# Mutating an antibody Fv against a Spirochaetota nucleotidyltransferase domain

The target was a polymerase beta nucleotidyltransferase domain-containing protein from Spirochaetota, possibly just one domain of it: MKPKPDALDIGLGPGILQKLNGVFVAYEGIEAVVLYGSRAKGTYHAGSDIDITIKGEGITDSLVGKIGEDLDDLLLPYTFDISSWARIDNAELRGHIERVGIVIYQKS

The starting binder was an antibody Fv: VH: QVQLVQSGAEVKKPGASVKVSCKAFGYTFTDDYMHWVRQAPGQGLEWVGWIKTNNGGTKYAQKFQGRVTMTRDTSISTAYMELSRLRSDDTAVYYCARLLYDPDYFPGPVWGQGTMVTVSS VL: DIQMTQSPSSVSASVGDRVTIACRASQDIYIFLNWYQQRPGKAPQLLIYAASRLHSGVPSRFSGSGSGTDFTLTINSLQPEDFATYYCQQDFRTPLTFGGGTKLEIK

Structure prediction before any mutation:
Amino acid sequence: MKPKPDALDIGLGPGILQKLNGVFVAYEGIEAVVLYGSRAKGTYHAGSDIDITIKGEGITDSLVGKIGEDLDDLLLPYTFDISSWARIDNAELRGHIERVGIVIYQKS
Amino acid sequence: QVQLVQSGAEVKKPGASVKVSCKAFGYTFTDDYMHWVRQAPGQGLEWVGWIKTNNGGTKYAQKFQGRVTMTRDTSISTAYMELSRLRSDDTAVYYCARLLYDPDYFPGPVWGQGTMVTVSS
Amino acid sequence: DIQMTQSPSSVSASVGDRVTIACRASQDIYIFLNWYQQRPGKAPQLLIYAASRLHSGVPSRFSGSGSGTDFTLTINSLQPEDFATYYCQQDFRTPLTFGGGTKLEIK
């Protein structure tokens, strides 16, 4: 079981994470959501994107698009970059996510 | 002192446009976003939309889509709302506001003083 | 859109009374509910954020409770300065929406 993220390490406090998880919990196919990129590495700045990849069954491009619309509708100043883990072919990106990825949502 | 100062009252005829300004003082303008909220006389509060001040991205309430444009000028820390094709039911006080988005870090909301826009023939 | 239904629309009460105001969201907004006070001719002022957290400088006679879809603002031991209109407001998702307001009148 992966450790719970420290809110101060990624620039996303418990309140912001609760907003995000309110979206994710609505999708039965999502098994986990993994944060990567500058926030996961601790190199972010105030305007940094939120880079996430979604693990689960049936995480199609259409579902990714719908999840993205729901996230963009949150009252947050962030931009989201969203992908399906199963559909990532780039080995360097997959390696990066495996090295630095932080699970921010896990289906119970 | 953190403050939002809006442009003065406007009287307009139906069919005209109005542009309201909102100048920010005492905080870093580009770290946040600006909401616009209106209130018709004797009525409740109604969200018009918001602008992300760092990149200019906007979202508008559906009833204003196609008639409202929000912009900002980061060099003078000023946000703008322009409402076109005015009609009498657009008569309201228009507020700019910096509002809460992160309950774990909250520097406090800031509201402008309001700008009365009166639309009459 | 998330509709916010506020009740009652008005209430008359005496100094020292306990007043409660209800707010219902049309869908789950978790804890992302704020309460504002508005005096005539003034911009709204925040009382409560995140459903139950008291904003700095707000008297402790104000409290908020609830989560999900049902929320309550409570004013214990009503004071003359509490004579105002109160709004709930959700900040979970766009469009940002307000309740219709509750006008509190002092008998």
């Amino acid at each position: 079981m992966k450790p719970k993220p420290d809110a101060l390490d990624i620039g996303l406090g418990p309140g912001i994470l609760q907003k995000l998880n309110g979206v994710f919990v609505a999708y039965e196919g999502i098994e986990a959501v993994v944060l990567y990129g500058s926030r996961a590495k601790g190199t972010y700045h105030a305007g940094s994107d939120i880079d996430i990849t979604i693990k689960g069954e049936g995480i199609t491009d259409s579902l990714v698009g719908k999840i993205g619309e729901d996230l963009d509708d949150l009252l947050l100043p962030y931009t989201f970059d969203i992908s399906s883990w199963a559909r990532i072919d780039n080995a360097e990106l997959r390696g990066h996510i495996e090295r630095v990825g932080i699970v921010i949502y896990q289906k119970s | 002192q953190v403050q939002l100062v809006q442009s003065g009252a406007e009287v307009k005829k139906p069919g005209a446009s109005v542009k309201v300004s909102c100048k920010a003082f005492g905080y870093t303008f580009t770290d946040d976003y600006m909401h616009w909220v209106r209130q018709a006389p004797g009525q409740g509060l109604e969200w018009v939309g918001w602008i992300k001040t760092n990149n200019g991205g906007t979202k508008y309430a559906q009833k204003f889509q196609g008639r409202v444009t929000m912009t900002r000028d980061t060099s003078i820390s000023t946000a703008y709302m322009e409402l076109s094709r005015l009609r009498s039911d657009d008569t309201a006080v228009y507020y700019c506001a910096r509002l809460l988005y992160d309950p774990d870090y909250f520097p406090g909301p800031v509201w402008g003083q309001g700008t009365m826009v009166t639309v009459s023939s | 859109d998330i509709q916010m239904t506020q009740s009652p629309s008005s209430v008359s009460a005496s100094v020292g009374d306990r007043v409660t105001i209800a707010c219902r969201a049309s869908q789950d907004i978790y804890i992302f509910l704020n309460w504002y006070q508005q005096r005539p001719g003034k911009a709204p002022q925040l009382l409560i954020y995140a459903a139950s957290r008291l904003h700095s400088g707000v008297p402790s006679r104000f409290s908020g409770s609830g989560s999900g879809t049902d929320f309550t603002l409570t004013i214990n031991s009503l004071q003359p300065e509490d004579f105002a209109t109160y709004y709930c407001q959700q900040d979970f998702r766009t469009p940002l929406t307000f309740g219709g307001g509750t006008k509190l009148e002092i008998k």

The site combined helical and loop surface. The light chain lay against the helical part, around target K19, G22, D70 and D73, while heavy CDR-H3 reached target G15 and I16. Both chains met a hydrophobic target loop carrying L75, L76 and P77.

Numbering runs sequentially along each chain, without an antibody scheme. All structures and effects described here were predicted computationally, and none was verified by measurement.

## 1. Light L96Y

Light L96Y was predicted to impair binding severely relative to the starting design, which served as the baseline. The CDR-L3 leucine had rested against target L75, and with tyrosine the Fv could not be placed reliably. A rigid ring with a polar tip probably did not fit where the two aliphatic side chains had met.

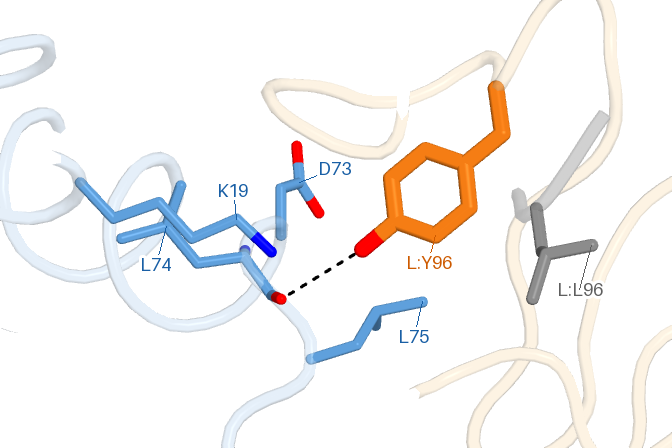
Light L96Y beside target K19, D73, L74 and L75, with the old side chain gray, the new one orange and the target's residues blue. Throughout, dashed lines are the polar contacts of just the one model drawn; only those that persist from model to model count as bonds in the text.

## 2. Heavy K52R

Predicted affinity decreased following heavy K52R, so the baseline stood. The CDR-H2 lysine had lain against target P77, whereas the arginine candidate gave no dependable binding geometry. Since the charge was preserved, the broader, flat guanidinium group was the likelier difficulty.

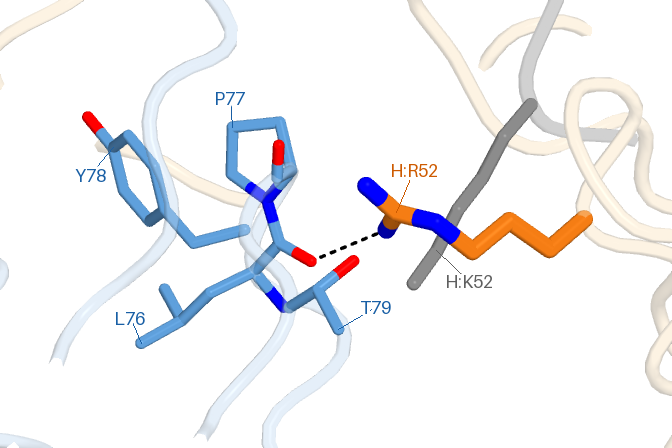
Heavy K52R with target L76, P77, Y78 and T79.

## 3. Heavy D102V

In the heavy D102V candidate, the modelled hold on the target was far weaker. The aspartate had touched target I16, seemingly a good partner for valine, yet no convincing complex emerged. The polar side chain may have supported a CDR-H3 shape that a beta-branched residue disturbed.

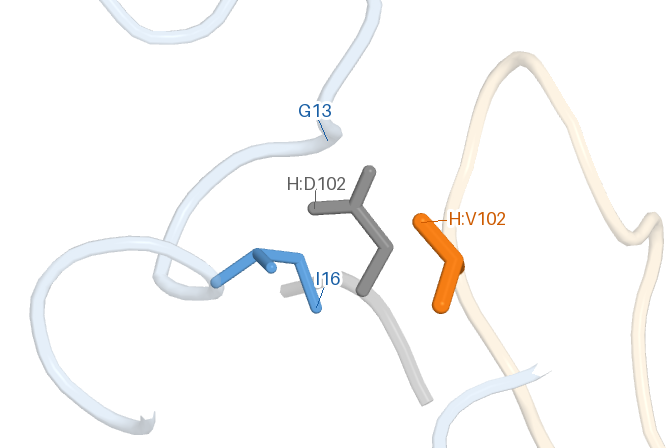
Heavy D102V near target G13 and I16.

## 4. Heavy N54D

With heavy N54D in place, the Fv was predicted to fall far short of the baseline. This CDR-H2 asparagine had no consistent target partner, and the candidate's placement was uncertain, so contacts did not explain the loss. Aspartate has nearly the same shape, which suggested an effect of charge or altered hydrogen bonding within the loop.

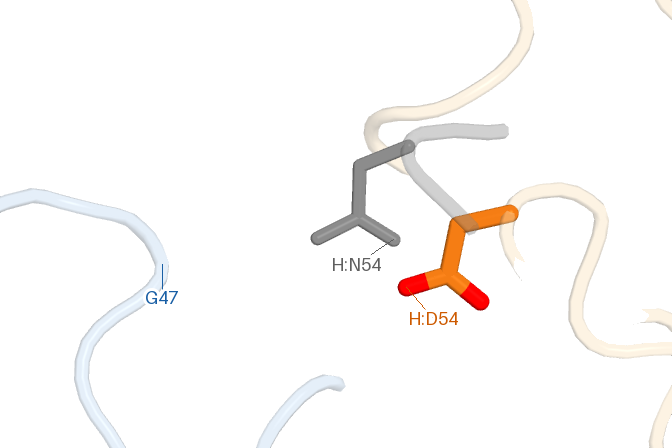
Heavy N54D with target G47.

## 5. Light Y30T and L96V

Light Y30T and L96V together brought a large predicted impairment. The CDR-L1 tyrosine had covered target G22 and the leucine had met target L75; with both shortened, the Fv found no clear orientation. Glycine leaves a helix surface open to a ring, and threonine may have been too small to cover it, though either mutation could have caused the loss.

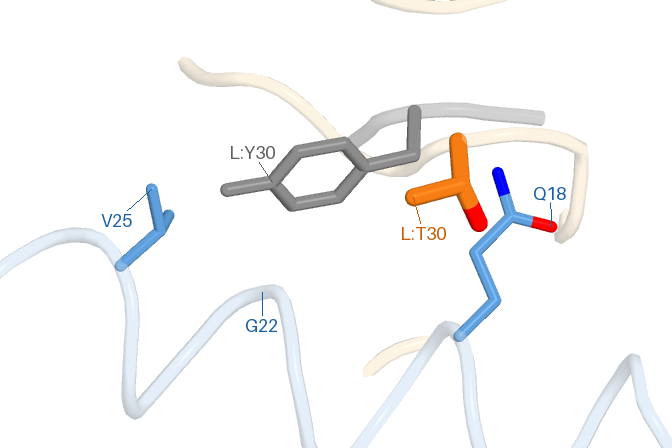
Light Y30T, overlaid on the earlier design's pose, with target Q18, G22 and V25.

## 6. Light R93Y and T94N

Computed affinity dropped sharply after light R93Y and T94N. The arginine had formed salt bridges with target D70 and D73, while the threonine had hydrogen-bonded to the backbone of target D73 and touched L75. The new complex was too uncertain to interpret. Removing a charge and enlarging its neighbour together left the cause unresolved.

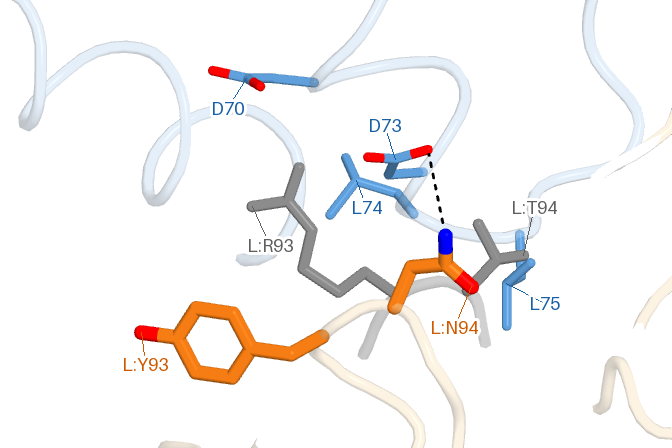
Light R93Y and T94N beside target D70, D73, L74 and L75.

## 7. Light T94L

With light T94L alone, the predicted grip was much weaker. The threonine had sat close enough to target D73 for their backbones to hydrogen-bond, and the leucine candidate had no well-defined pose. Although leucine might have suited nearby target L75 chemically, so close an approach probably left little room for it.

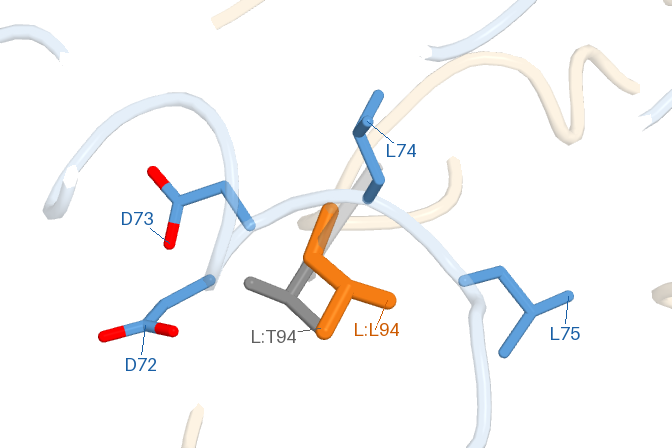
Light T94L with target D72, D73, L74 and L75.

## 8. Light R93G

Carrying light R93G, the Fv underperformed by a wide margin in the prediction, and the starting design remained the baseline. Glycine removed the side chain that had paired with target D70 and D73 and leaned on the latter, and no reliable complex resulted. Lost charge, lost packing and a more flexible CDR-L3 were all plausible causes.

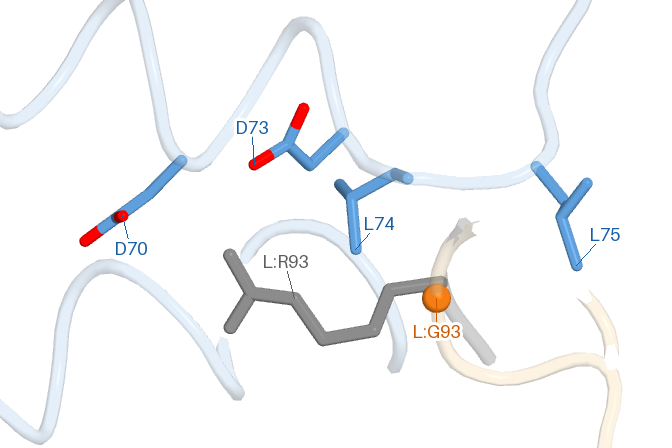
Light R93G, superposed on the earlier design's pose, with target D70, D73, L74 and L75.

## 9. Heavy G108V

Heavy G108V was a predicted improvement, and this candidate became the baseline. Neither glycine nor valine made lasting contact with the target, but the interface shifted elsewhere. Heavy D104 gained a backbone-to-backbone hydrogen bond with target G15, and heavy Y105 settled against target G13 and I16. Meanwhile heavy Y33 and K52 let go of target P77, and heavy D102 left target I16.

Valine allows fewer backbone conformations than glycine, so it may have acted indirectly, favoring a CDR-H3 shape that presented the loop's tip better.

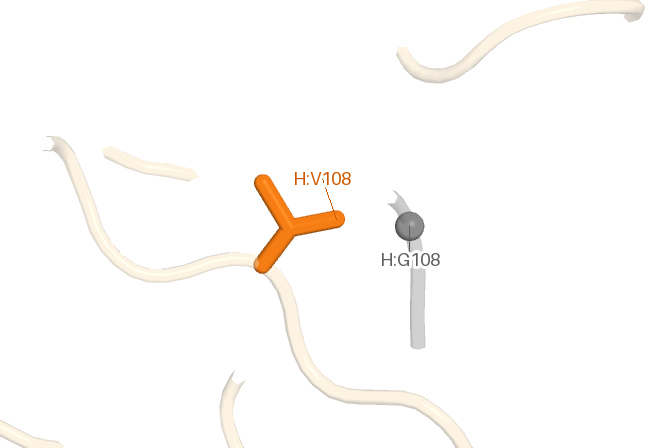
Heavy G108V, with the old binder laid onto the new pose and no target residue near enough to draw.

## 10. Heavy Y101M

Following heavy Y101M, expected affinity fell far below the new baseline, and the tyrosine stayed. It had only grazed target L75, L76 and P77, whereas methionine packed against them. Heavy D102 also returned to target I16, and light T94 gained a hydrogen bond to target D73.

However, heavy D104 lost its backbone bond to target G15, and heavy Y105 came away from target G13 and I16. Those contacts had arrived with heavy G108V, and they apparently mattered more than closer packing on the hydrophobic loop.

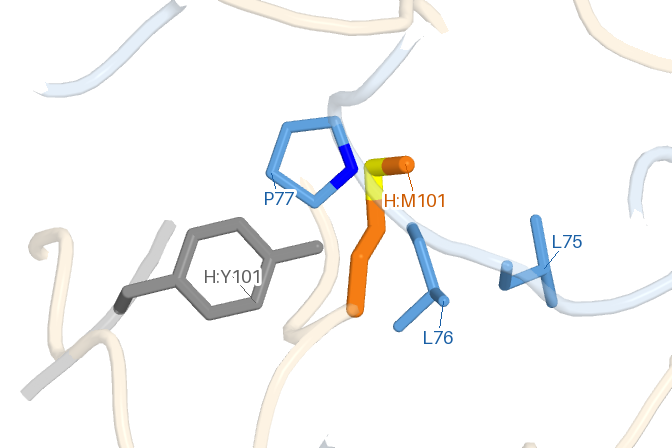
Heavy Y101M near target L75, L76 and P77, with the old binder laid onto the new pose.

## 11. Light F92I

In the light F92I candidate, the computed hold was far weaker. The phenylalanine had spanned target K19, G22 and L74, and its backbone had hydrogen-bonded to that lysine. With isoleucine, the binding mode was undetermined. A compact, branched side chain probably could not bridge the two helical stretches as the ring had.

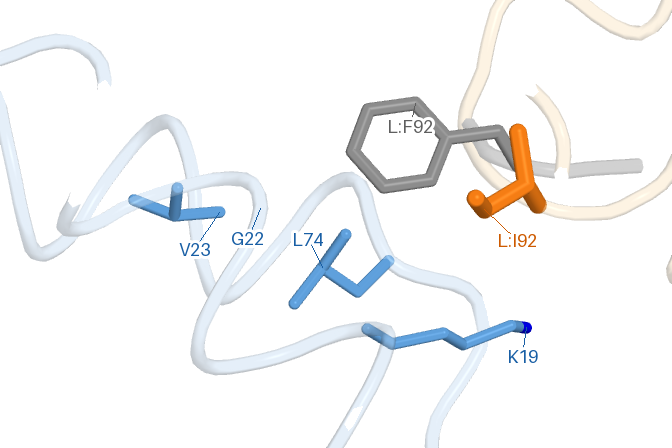
Light F92I among target K19, G22, V23 and L74.

## 12. Heavy D32L

With heavy D32L in place, the Fv was predicted to trail the baseline badly. The CDR-H1 aspartate had merely brushed target L75 and P77, and the leucine candidate could not be positioned with confidence. Such marginal contacts did not account for so large an effect.

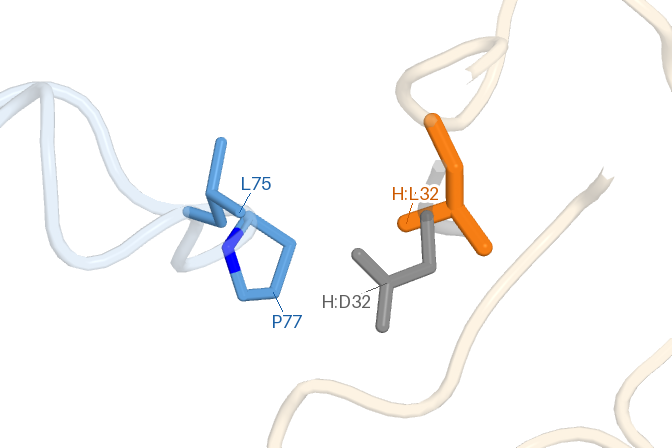
Heavy D32L with target L75 and P77.

## 13. Light T94A

Light T94A was a wash in the prediction and was not carried forward. Alanine preserved the backbone bond with target D73 and the packing against L75. Heavy Y101 gained a hydrogen bond to the backbone of target L75, while light Y30 gained contact with target Q18 and lost its hydrogen bond to the G22 backbone.

Alongside the earlier leucine result, this suggested that small size mattered more here than the hydroxyl. Light R93 also lost its salt bridges to target D70 and D73 at no net cost, so those bridges alone may not explain the damage from light R93G.

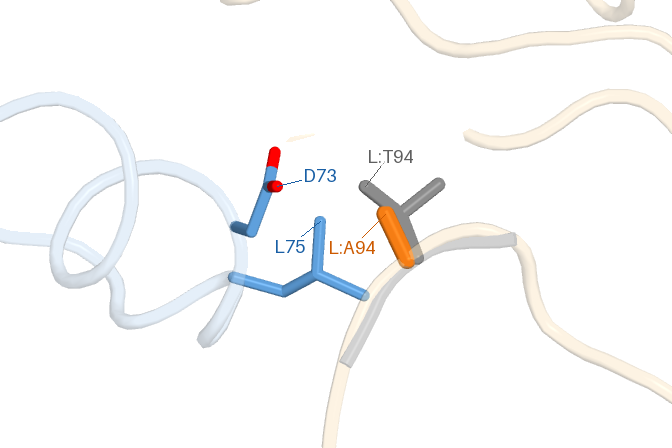
Light T94A beside target D73 and L75.

## 14. Heavy N55S and L99Y

Predicted affinity increased following heavy N55S and L99Y, and both entered the baseline. Neither position, in CDR-H2 and CDR-H3 respectively, held a steady target contact before or after. The only contact change was loss of the salt bridge between light R93 and target D70, which did not explain the gain. Better internal support for the loops was possible, but neither mutation could be credited individually.

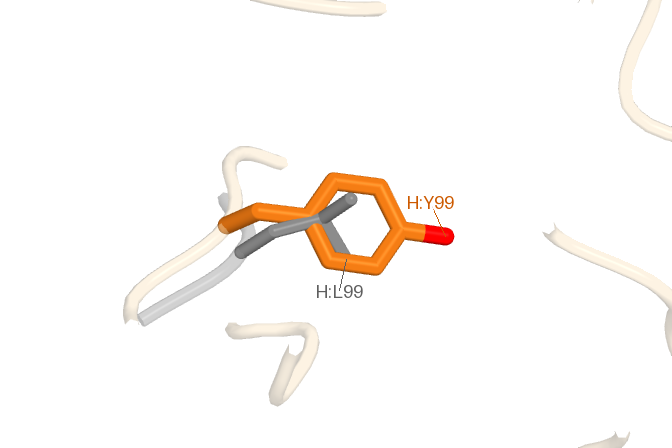
Heavy L99Y, with no target residue close enough to show.

## 15. Light Y30F

In the light Y30F candidate, the modelled hold was stronger, and the mutation joined the baseline. Tyrosine had lain on target G22 and hydrogen-bonded to its backbone. Phenylalanine gave up that bond, kept the packing and also reached target V25. Without a hydroxyl to satisfy, the ring may have been freer to settle on this nonpolar patch.

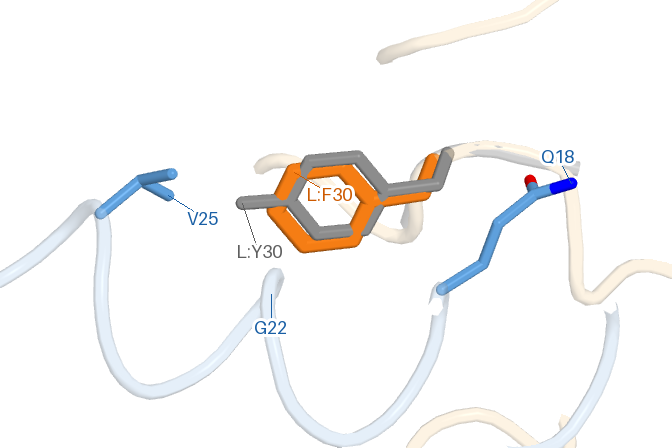
Light Y30F with target Q18, G22 and V25.

## 16. Heavy Y33F

With heavy Y33F in place, the Fv roughly matched the baseline in predicted binding, and tyrosine was retained. Both rings rested against target L75, suggesting that the hydroxyl contributed little at this CDR-H1 position.

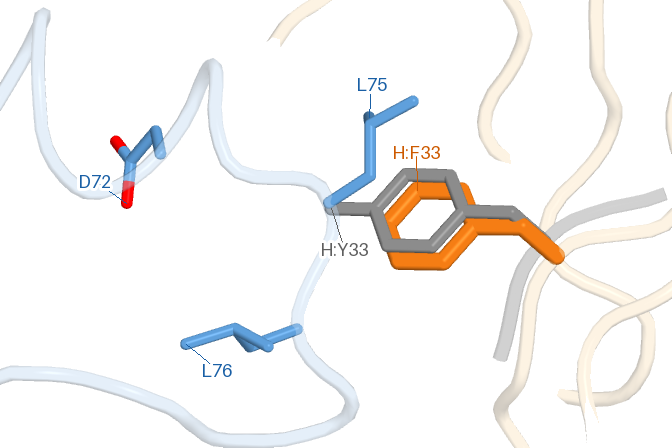
Heavy Y33F near target D72, L75 and L76.

## The resulting design

The best design combined heavy N55S, L99Y and G108V with light Y30F. It was predicted to bind far better than the starting Fv, with a confidently modelled interface.

Its sequence was: VH: QVQLVQSGAEVKKPGASVKVSCKAFGYTFTDDYMHWVRQAPGQGLEWVGWIKTNSGGTKYAQKFQGRVTMTRDTSISTAYMELSRLRSDDTAVYYCARYLYDPDYFPVPVWGQGTMVTVSS VL: DIQMTQSPSSVSASVGDRVTIACRASQDIFIFLNWYQQRPGKAPQLLIYAASRLHSGVPSRFSGSGSGTDFTLTINSLQPEDFATYYCQQDFRTPLTFGGGTKLEIK

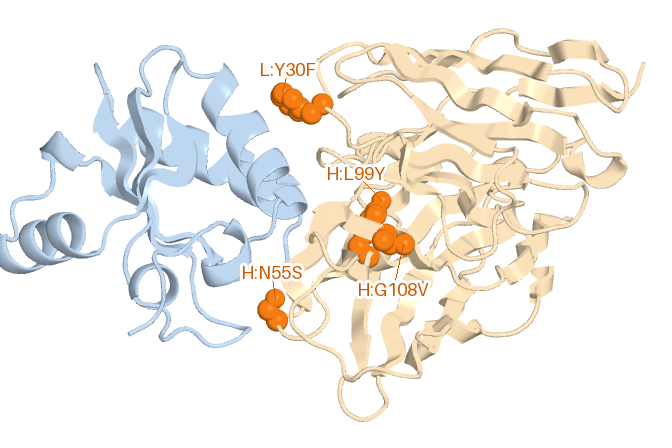
The whole final complex, with the target pale blue, the binder pale orange and the side chains that differ from the start as orange spheres.

## What this target wants from a binder

The predictions favored aromatic rings along the target's helical surface. Light F30 covered target G22 and V25, light F32 met target Q18 and K19, and light F92 linked target K19 and G22 with L74. The backbones of light D91 and F92 also hydrogen-bonded to target K19.

At the acidic patch, they favored arginine at light 93, whose salt bridges to target D70 and D73 varied between candidates but were both present in the final model. Next to it, light 94 did best with a small residue, threonine or alanine, that let its backbone meet that of target D73.

On the heavy side, the favored arrangement put Y33 and W50 against target L75, and heavy Y101 against target I16, L76 and P77. At the CDR-H3 tip, heavy D104 bonded to the backbone of target G15, heavy Y105 covered target G11, G13 and I16, and heavy F106 lay on target G15 and Q18. Valine at heavy 108 appeared to help seat this tip without itself holding the target.

The predictions argued against leucine at light 94, tyrosine at light 96, and removing the ring at light 92 or the side chain at light 93. They also disfavored swapping heavy D32 or D102 for the hydrophobic residues tried, and even the modest-looking heavy K52R and N54D. Extra packing on the target's hydrophobic loop was a poor trade when the CDR-H3 tip lost its contacts around target G13, G15 and I16.